Designing a nanobody against CutA

The target is CutA, a divalent-cation tolerance protein from Dyella. Its site spans a helical face, an adjoining loop and nearby strands.

Target sequence: MPDDVLVCLSTCPGAETARALAETLVAEGLAACVNQLPGAISTYAWQGRLHSDPEVLLVIKTTAGRFEALRERLVALHPYEVPELVALPVVDGHATYLDWVRAHAAVGGDGPAPSPAP

Starting nanobody: EVQLVESGGGLVQPGGSLRLSCTASGMISNIYLMGWYRQAPGNQRELAATIVRIDVILYADSVKGRFTISRDKNTVYLQMNSLKPEDTAVYYCHLQLGSVIGSPKEYWGQGTQVTVSS

The two are predicted to dock like this:
Amino acid sequence: MPDDVLVCLSTCPGAETARALAETLVAEGLAACVNQLPGAISTYAWQGRLHSDPEVLLVIKTTAGRFEALRERLVALHPYEVPELVALPVVDGHATYLDWVRAHAAVGGDGPAPSPAP
Amino acid sequence: EVQLVESGGGLVQPGGSLRLSCTASGMISNIYLMGWYRQAPGNQRELAATIVRIDVILYADSVKGRFTISRDKNTVYLQMNSLKPEDTAVYYCHLQLGSVIGSPKEYWGQGTQVTVSS
């Protein structure tokens, strides 16, 4: 369903990339929120060598309806040719929070909604 | 290898303007980030402004509205208006190249002094 909530994981090499991705994805309505978690060490094998790189982990909250646009924007803005991006379905959560995510990552969204009036 | 040459620093009165430039030369392909960091005496080096890819710009909150970054091919410019004593620092040109999967190469200029004093 297009309003199904997703938690996506991506990694990037530093704070500037993390900030660029987080701000762009949120400002363009492609994600409701992006957590930027420094301090990750990514260990992987590439071209016959073992690598361990410091990276920033991005935890991206979005909807299934926005995912393809998010993926395209993230790949275009990412420094890697093969960036990590995986999507995990949210099976349950605090309903008010999940509704907030749906509202802020809605298909055809025009950016952040005004603060709700109490 | 890649070399960065900065110019445009100097002494200016509060409220004045300066324009920094930095040209990258050497074996340059796939520029990912190009911009400016600054370091005041006794402080850590901090981002001032950078361009990510071709169209995403990051500014430090302290310089938004006063500094404007732009790029023409391998040259990046920083227009600094309404300068304050707090802007006094060595300004370093910074360049990061893209990579396939990780460990992007980064390069730094030698720095140019900006002094804002009465």

Numbering runs sequentially along each chain, without an antibody scheme. The nanobody's CDR2 lies against the helices, CDR1 meets the target's 78–82 loop, and CDR3 follows that loop toward the strands. All structures and binding changes here are computed, and none has been checked by experiment. Each round mutates the template, the best nanobody so far.

Round 1. What follows from V52→F in CDR2 with G102→R and K105→E in CDR3?

Prediction: Affinity is expected to fall, so the template stays. R102 reaches the target's strands and forms salt bridges with E55 and E84, while position 105 makes no lasting contact either way. F52 trades target L77 for T17, and binder R53 loses its hold on A76 and L77. Losses along the helix may outweigh the new charge pairing.

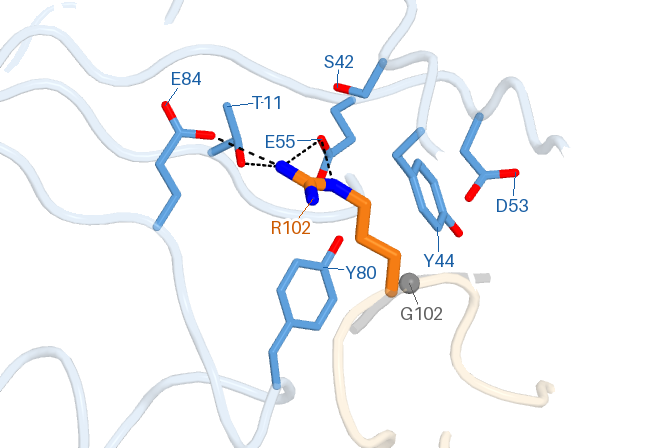
G102→R near target Y44, E55, Y80 and E84, with the old side chain gray, the new one orange and target residues blue. Only one of the repeated predictions is pictured each time, with dashes for its possible hydrogen bonds; the text counts only contacts that most of the models share.

Round 2. How does the nanobody respond to L58→S in CDR2 and G98→V in CDR3?

Prediction: It is far less likely to bind, by the model, and no reliable complex emerges. L58 covers target E16, R19 and A20, a surface serine is probably too small to fill. Valine might also constrain the backbone where G98 grazes target P79. Neither mutation is kept.

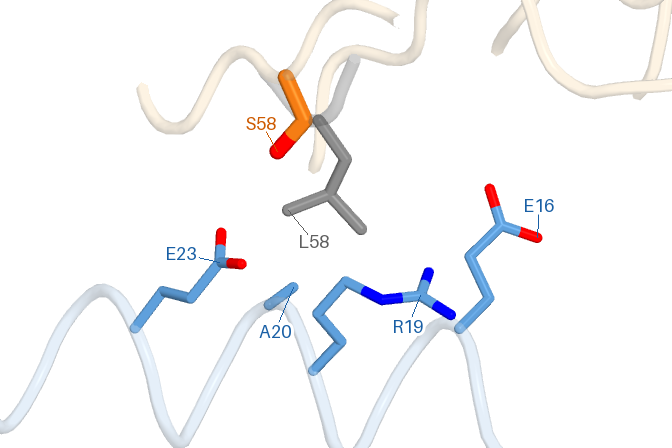
L58→S beside target E16, R19 and A20.

Round 3. What about D55→G in CDR2, with V100→M and S103→T in CDR3?

Prediction: Predicted binding is sharply reduced, with no dependable placement, and the set is dropped. In the template, binder D55 pairs with target R73, V100 touches W46 and bonds to the backbone of E81 and V82, and S103 hydrogen-bonds to target D53. Any of these could be disturbed.

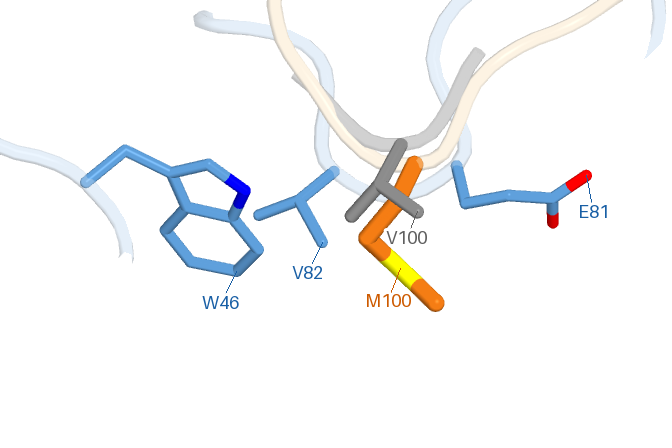
V100→M near target W46, E81 and V82.

Round 4. What happens with V100→K and G102→L, both in CDR3?

Prediction: A large loss of affinity is expected, and the template stands. No convincing complex is available to inspect. Valine's branched shape favors an extended backbone, so lysine may be poorer at supporting the pairing with target E81 and V82, though L102 could also contribute.

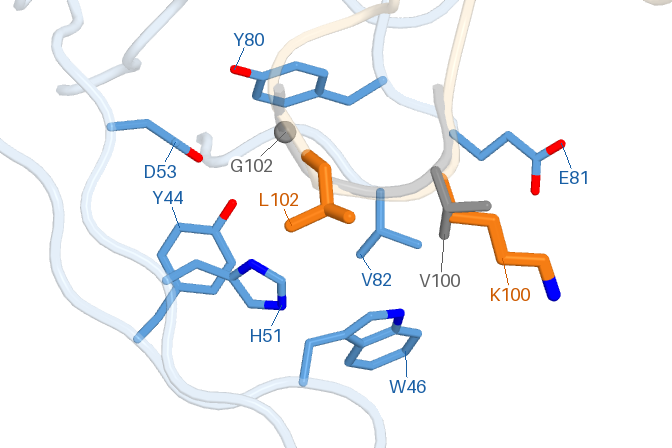
V100→K and G102→L near target Y44, W46, Y80 and V82.

Round 5. How do Y32→V in CDR1 and I101→Y and S103→G in CDR3 fare?

Prediction: Binding becomes much less likely, by the model, and the nanobody finds no settled position. Valine can supply neither Y32's broad ring against target T17, L77, H78 and P79 nor its hydrogen bond to the L77 backbone. I101's fit against target Y44 and W46 and S103's bond to D53 are also at stake. All are discarded.

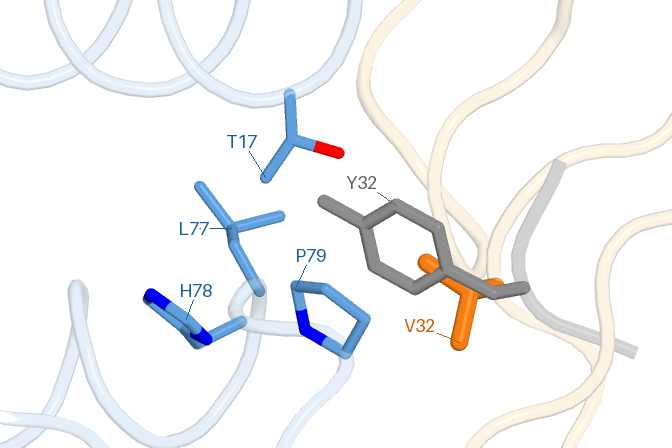
Y32→V among target T17, L77, H78 and P79.

Round 6. What does G102→R do alongside S103→N?

Prediction: The pair is expected to enhance affinity and becomes the template. Where glycine only brushes the target, arginine lies along S42, Y44 and Y80, hydrogen-bonds to T11 and forms salt bridges with E55 and E84. A long cation seems well matched to this aromatic, acidic patch. N103 rests against target D53 without serine's hydrogen bond, and its own contribution is unknown.

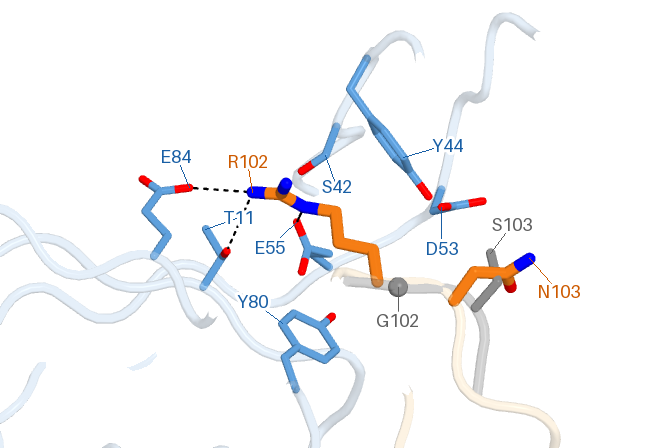
G102→R and S103→N near target Y44, D53, E55 and E84.

Round 7. What comes of Y32→A in CDR1 with Q96→F in CDR3?

Prediction: Predicted binding is reduced, and neither is retained. Alanine keeps only target P79 from tyrosine's contacts, losing the bond to the L77 backbone. F96 meets target P13 and T17 more fully than glutamine does, but apparently cannot compensate.

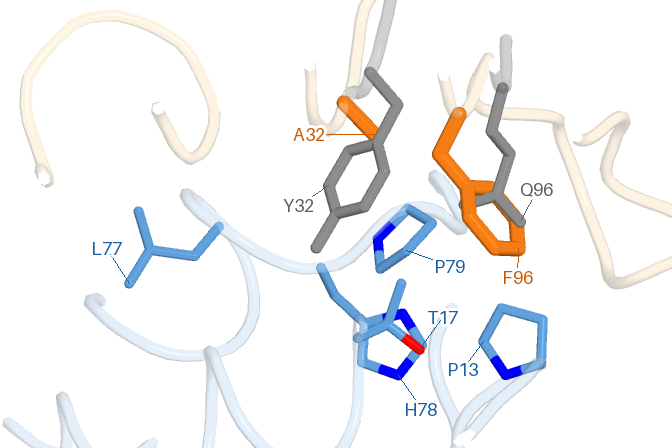
Y32→A and Q96→F near target P13, T17, L77 and P79.

Round 8. And I54→L in CDR2 with Q96→M in CDR3?

Prediction: The model makes this design more likely to bind, and both mutations enter the template. L54 reaches target A76, where isoleucine has no steady contact, and M96 settles against P13, which glutamine only skims. Both add nonpolar contact, plausibly offsetting binder R53's lost interactions with target A76 and L77. Their shares cannot be separated.

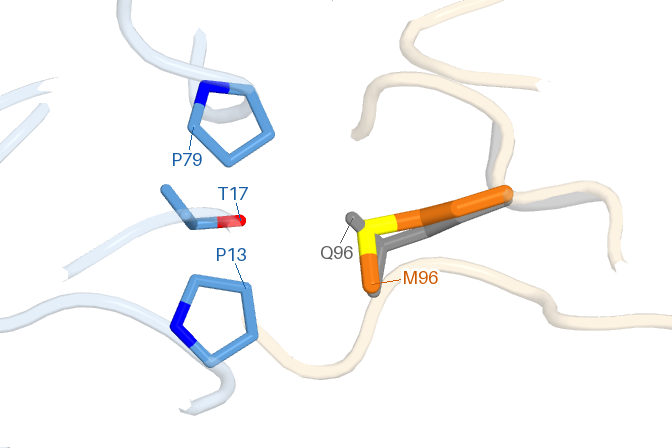
Q96→M beside target P13, T17 and P79.

Round 9. What is the effect of V52→F in CDR2 with G98→K in CDR3?

Prediction: Predicted binding is essentially unchanged, so the template stays. F52 adds target T17 to its A20 contact, K98 leans on P79, and framework D61 pairs with target R19. However, binder V56 and L58 leave A20, and R53 loses its bond to the target's H78 backbone. Gains and losses seem to cancel.

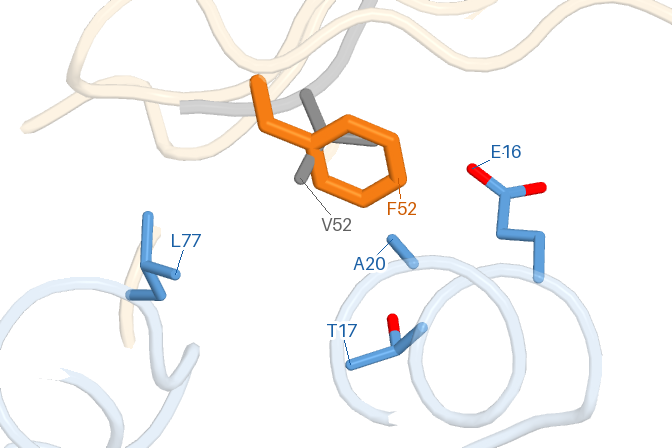
V52→F near target E16, T17, A20 and L77.

Round 10. How do Y32→R in CDR1 and P104→A in CDR3 play out?

Prediction: Affinity is expected to drop steeply, and the pair is rejected. Arginine bonds to the target backbone from H78 to Y80 but abandons T17 and L77. The nanobody shifts, and framework Y37 loses its hydrogen bond to target E16. A104 still touches target P13 and Y80, though it lacks proline's rigidity. Extra hydrogen bonds evidently do not guarantee a better fit.

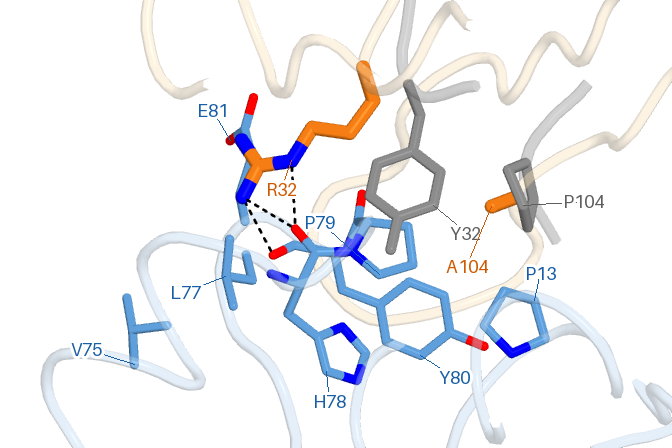
Y32→R and P104→A near target P13, L77, P79 and Y80.

Round 11. What if V52→F and G98→K are combined with R53→I in CDR2?

Prediction: Predicted binding is improved, and all three are carried forward. I53 gives up arginine's bond to the target's H78 backbone for nonpolar contact with L77. F52 lies against target E16 and A20, and K98 against P79. Only R53→I distinguishes this design from round 9, so it earns the credit in this setting, probably because isoleucine suits the hydrophobic L77 surface.

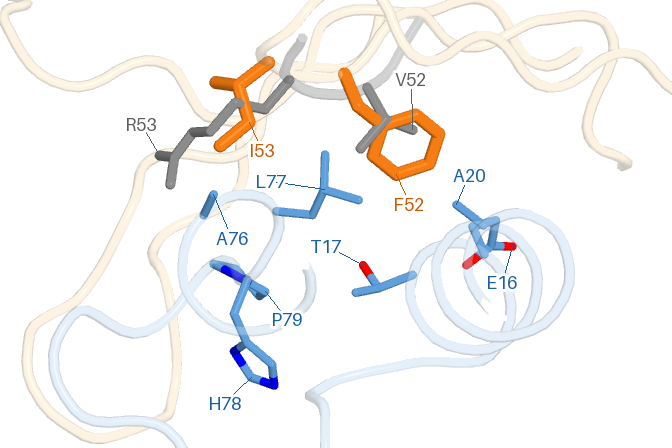
R53→I and V52→F near target E16, A20, L77 and H78.

Round 12. Where do L54→Y and L58→Q in CDR2, plus P104→S in CDR3, lead?

Prediction: The nanobody is much less likely to bind, by the model, and the template holds. Y54 keeps target A76 but loses L77, Q58 trades E16 and R19 for A20, and S104 hardly reaches P13 or Y80. Each replaces a nonpolar side chain with a more polar one, and the thinner packing may explain the decline.

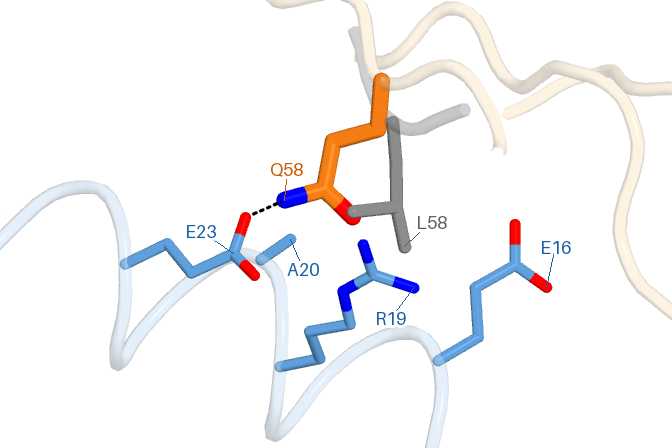
L58→Q beside target E16, R19 and A20.

Round 13. What results from Y32→M in CDR1 with S99→V and P104→W in CDR3?

Prediction: Predicted binding falls heavily, no credible complex forms, and none is adopted. Methionine lacks the hydroxyl for Y32's bond to target L77. Valine alters a residue whose backbone pairs with target P79 and E81, and tryptophan may crowd P13 and Y80. The cause remains unresolved.

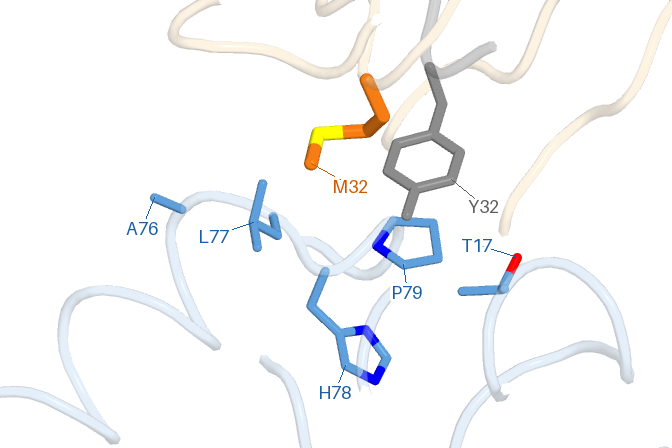
Y32→M near target T17, L77, H78 and P79.

Round 14. How does CDR3 respond to S99→L and I101→W?

Prediction: The pair is expected to reduce affinity greatly and is set aside. L99 preserves the backbone bonds to target P79 and E81, and W101 touches Y44, W46 and V82, as isoleucine does. Binder M96 loses target P13 and V100 loses W46, hinting that added bulk displaces neighbors, but the contacts hardly explain so large a drop.

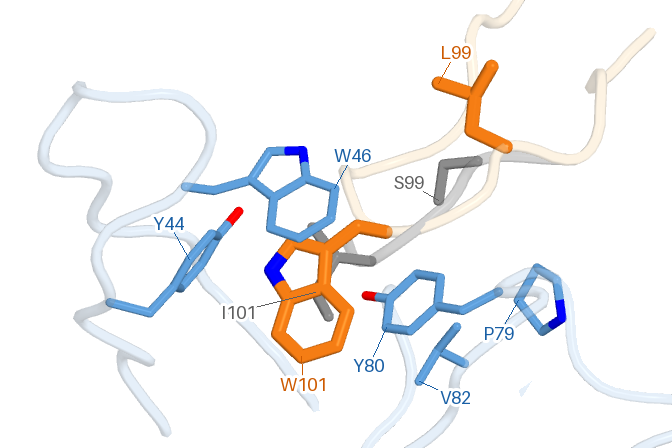
I101→W and S99→L near target Y44, W46, P79 and V82.

Round 15. What about F52→Y in CDR2 with I101→V in CDR3?

Prediction: Binding is less likely, by the model, so the template remains. Y52 gains a hydrogen bond to the target's E16 backbone, and its packing moves from E16 to T17 while keeping A20. Valine, one carbon shorter than isoleucine, holds target Y44 and W46 but misses V82. That gap is a plausible cost.

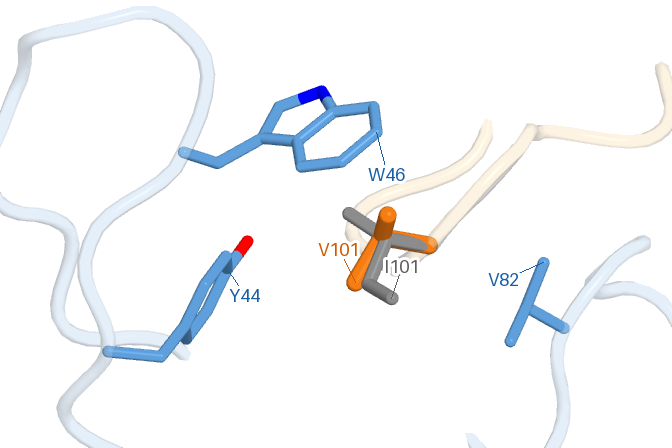
I101→V beside target Y44, W46 and V82.

Round 16. What do K98→R and R102→L do in CDR3?

Prediction: Lower affinity is expected, and the pair is not kept. R98 adds bonds to the target backbone at H78 and Y80. L102 retains arginine's packing against target Y44, E55 and Y80 but cannot form the salt bridges with E55 and E84, and binder I101 slips off V82. The missing charge is a likely contributor.

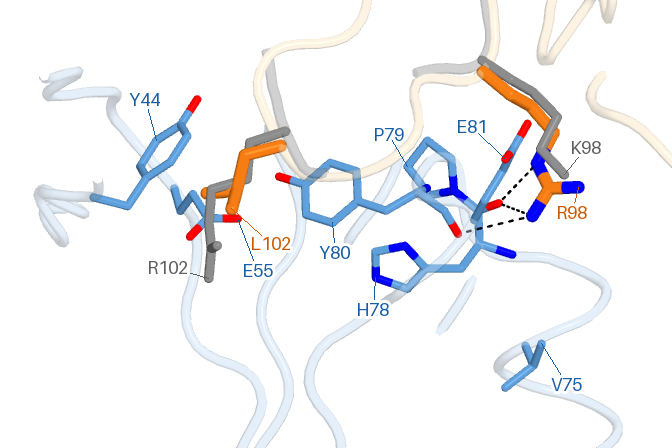
R102→L and K98→R near target Y44, E55, H78 and Y80.

Round 17. What happens with Y32→N in CDR1 and I101→M in CDR3?

Prediction: Predicted binding is strongly reduced, leaving the template in place. Asparagine preserves the bond to the target's L77 backbone, but of the ring's packing only P79 survives. M101 keeps target W46 and V82 and loses Y44. New polar contacts elsewhere do not rescue the design, suggesting that close packing matters here.

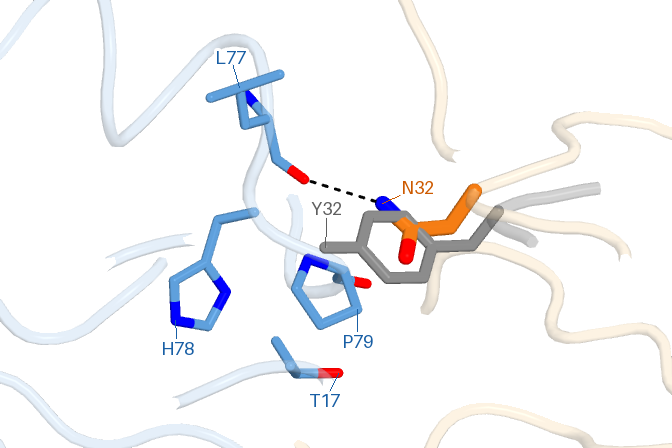
Y32→N near target T17, L77, H78 and P79.

Round 18. What is the effect of S99→T and R102→K in CDR3?

Prediction: Expected affinity is about the same, and the template is retained. T99 keeps the backbone bonds to target P79 and E81 and also touches Y80. K102 maintains the salt bridges with target E55 and E84, suggesting that either long cation can serve.

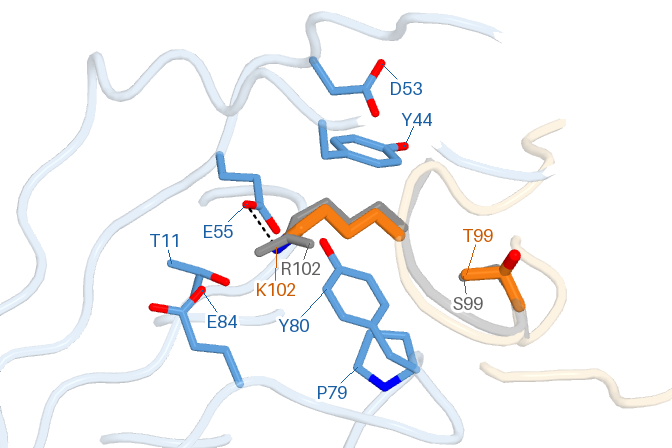
R102→K and S99→T near target E55, P79, Y80 and E84.

The best design comes from round 11 and carries V52→F, R53→I, I54→L, Q96→M, G98→K, G102→R and S103→N. It is far more likely to bind than the starting nanobody, by the model, and its interface is predicted with confidence.

Final nanobody: EVQLVESGGGLVQPGGSLRLSCTASGMISNIYLMGWYRQAPGNQRELAATIFILDVILYADSVKGRFTISRDKNTVYLQMNSLKPEDTAVYYCHLMLKSVIRNPKEYWGQGTQVTVSS

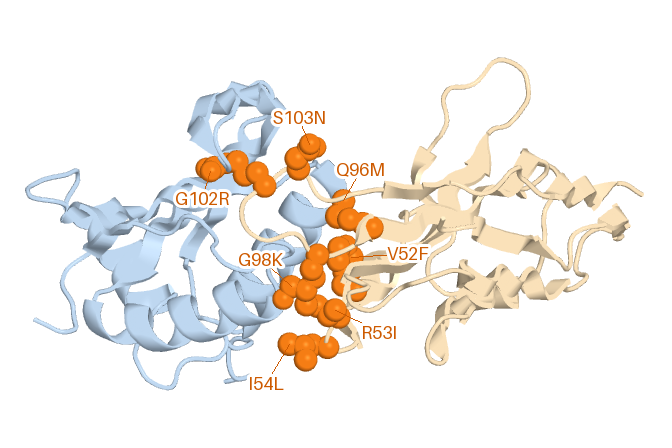
The final complex, with the target pale blue, the nanobody pale orange and side chains that differ from the start as orange spheres.

Along the target's helices, the predictions favor nonpolar CDR2 side chains: isoleucine at binder position 53 and leucine at 54 against A76 and L77, and leucine at 58 against E16 and R19. Phenylalanine fits at 52 without a demonstrated benefit of its own. They also favor tyrosine at 32, which both packs and hydrogen-bonds where target L77 leads into the loop.

In CDR3, the predictions favor methionine at 96 and proline at 104 against target P13, with serine or threonine at 99 and valine at 100 pairing with the loop's backbone. Isoleucine at 101 spans target Y44, W46 and V82, and arginine or lysine at 102 meets E55 and E84.

They argue against replacing binder Y32, V100, I101 or P104, putting polar residues at 58, and removing the charge at 102. Because these mutations all come in combinations, each warning is an inference, but the overall pattern disfavors trading close packing for extra hydrogen bonds.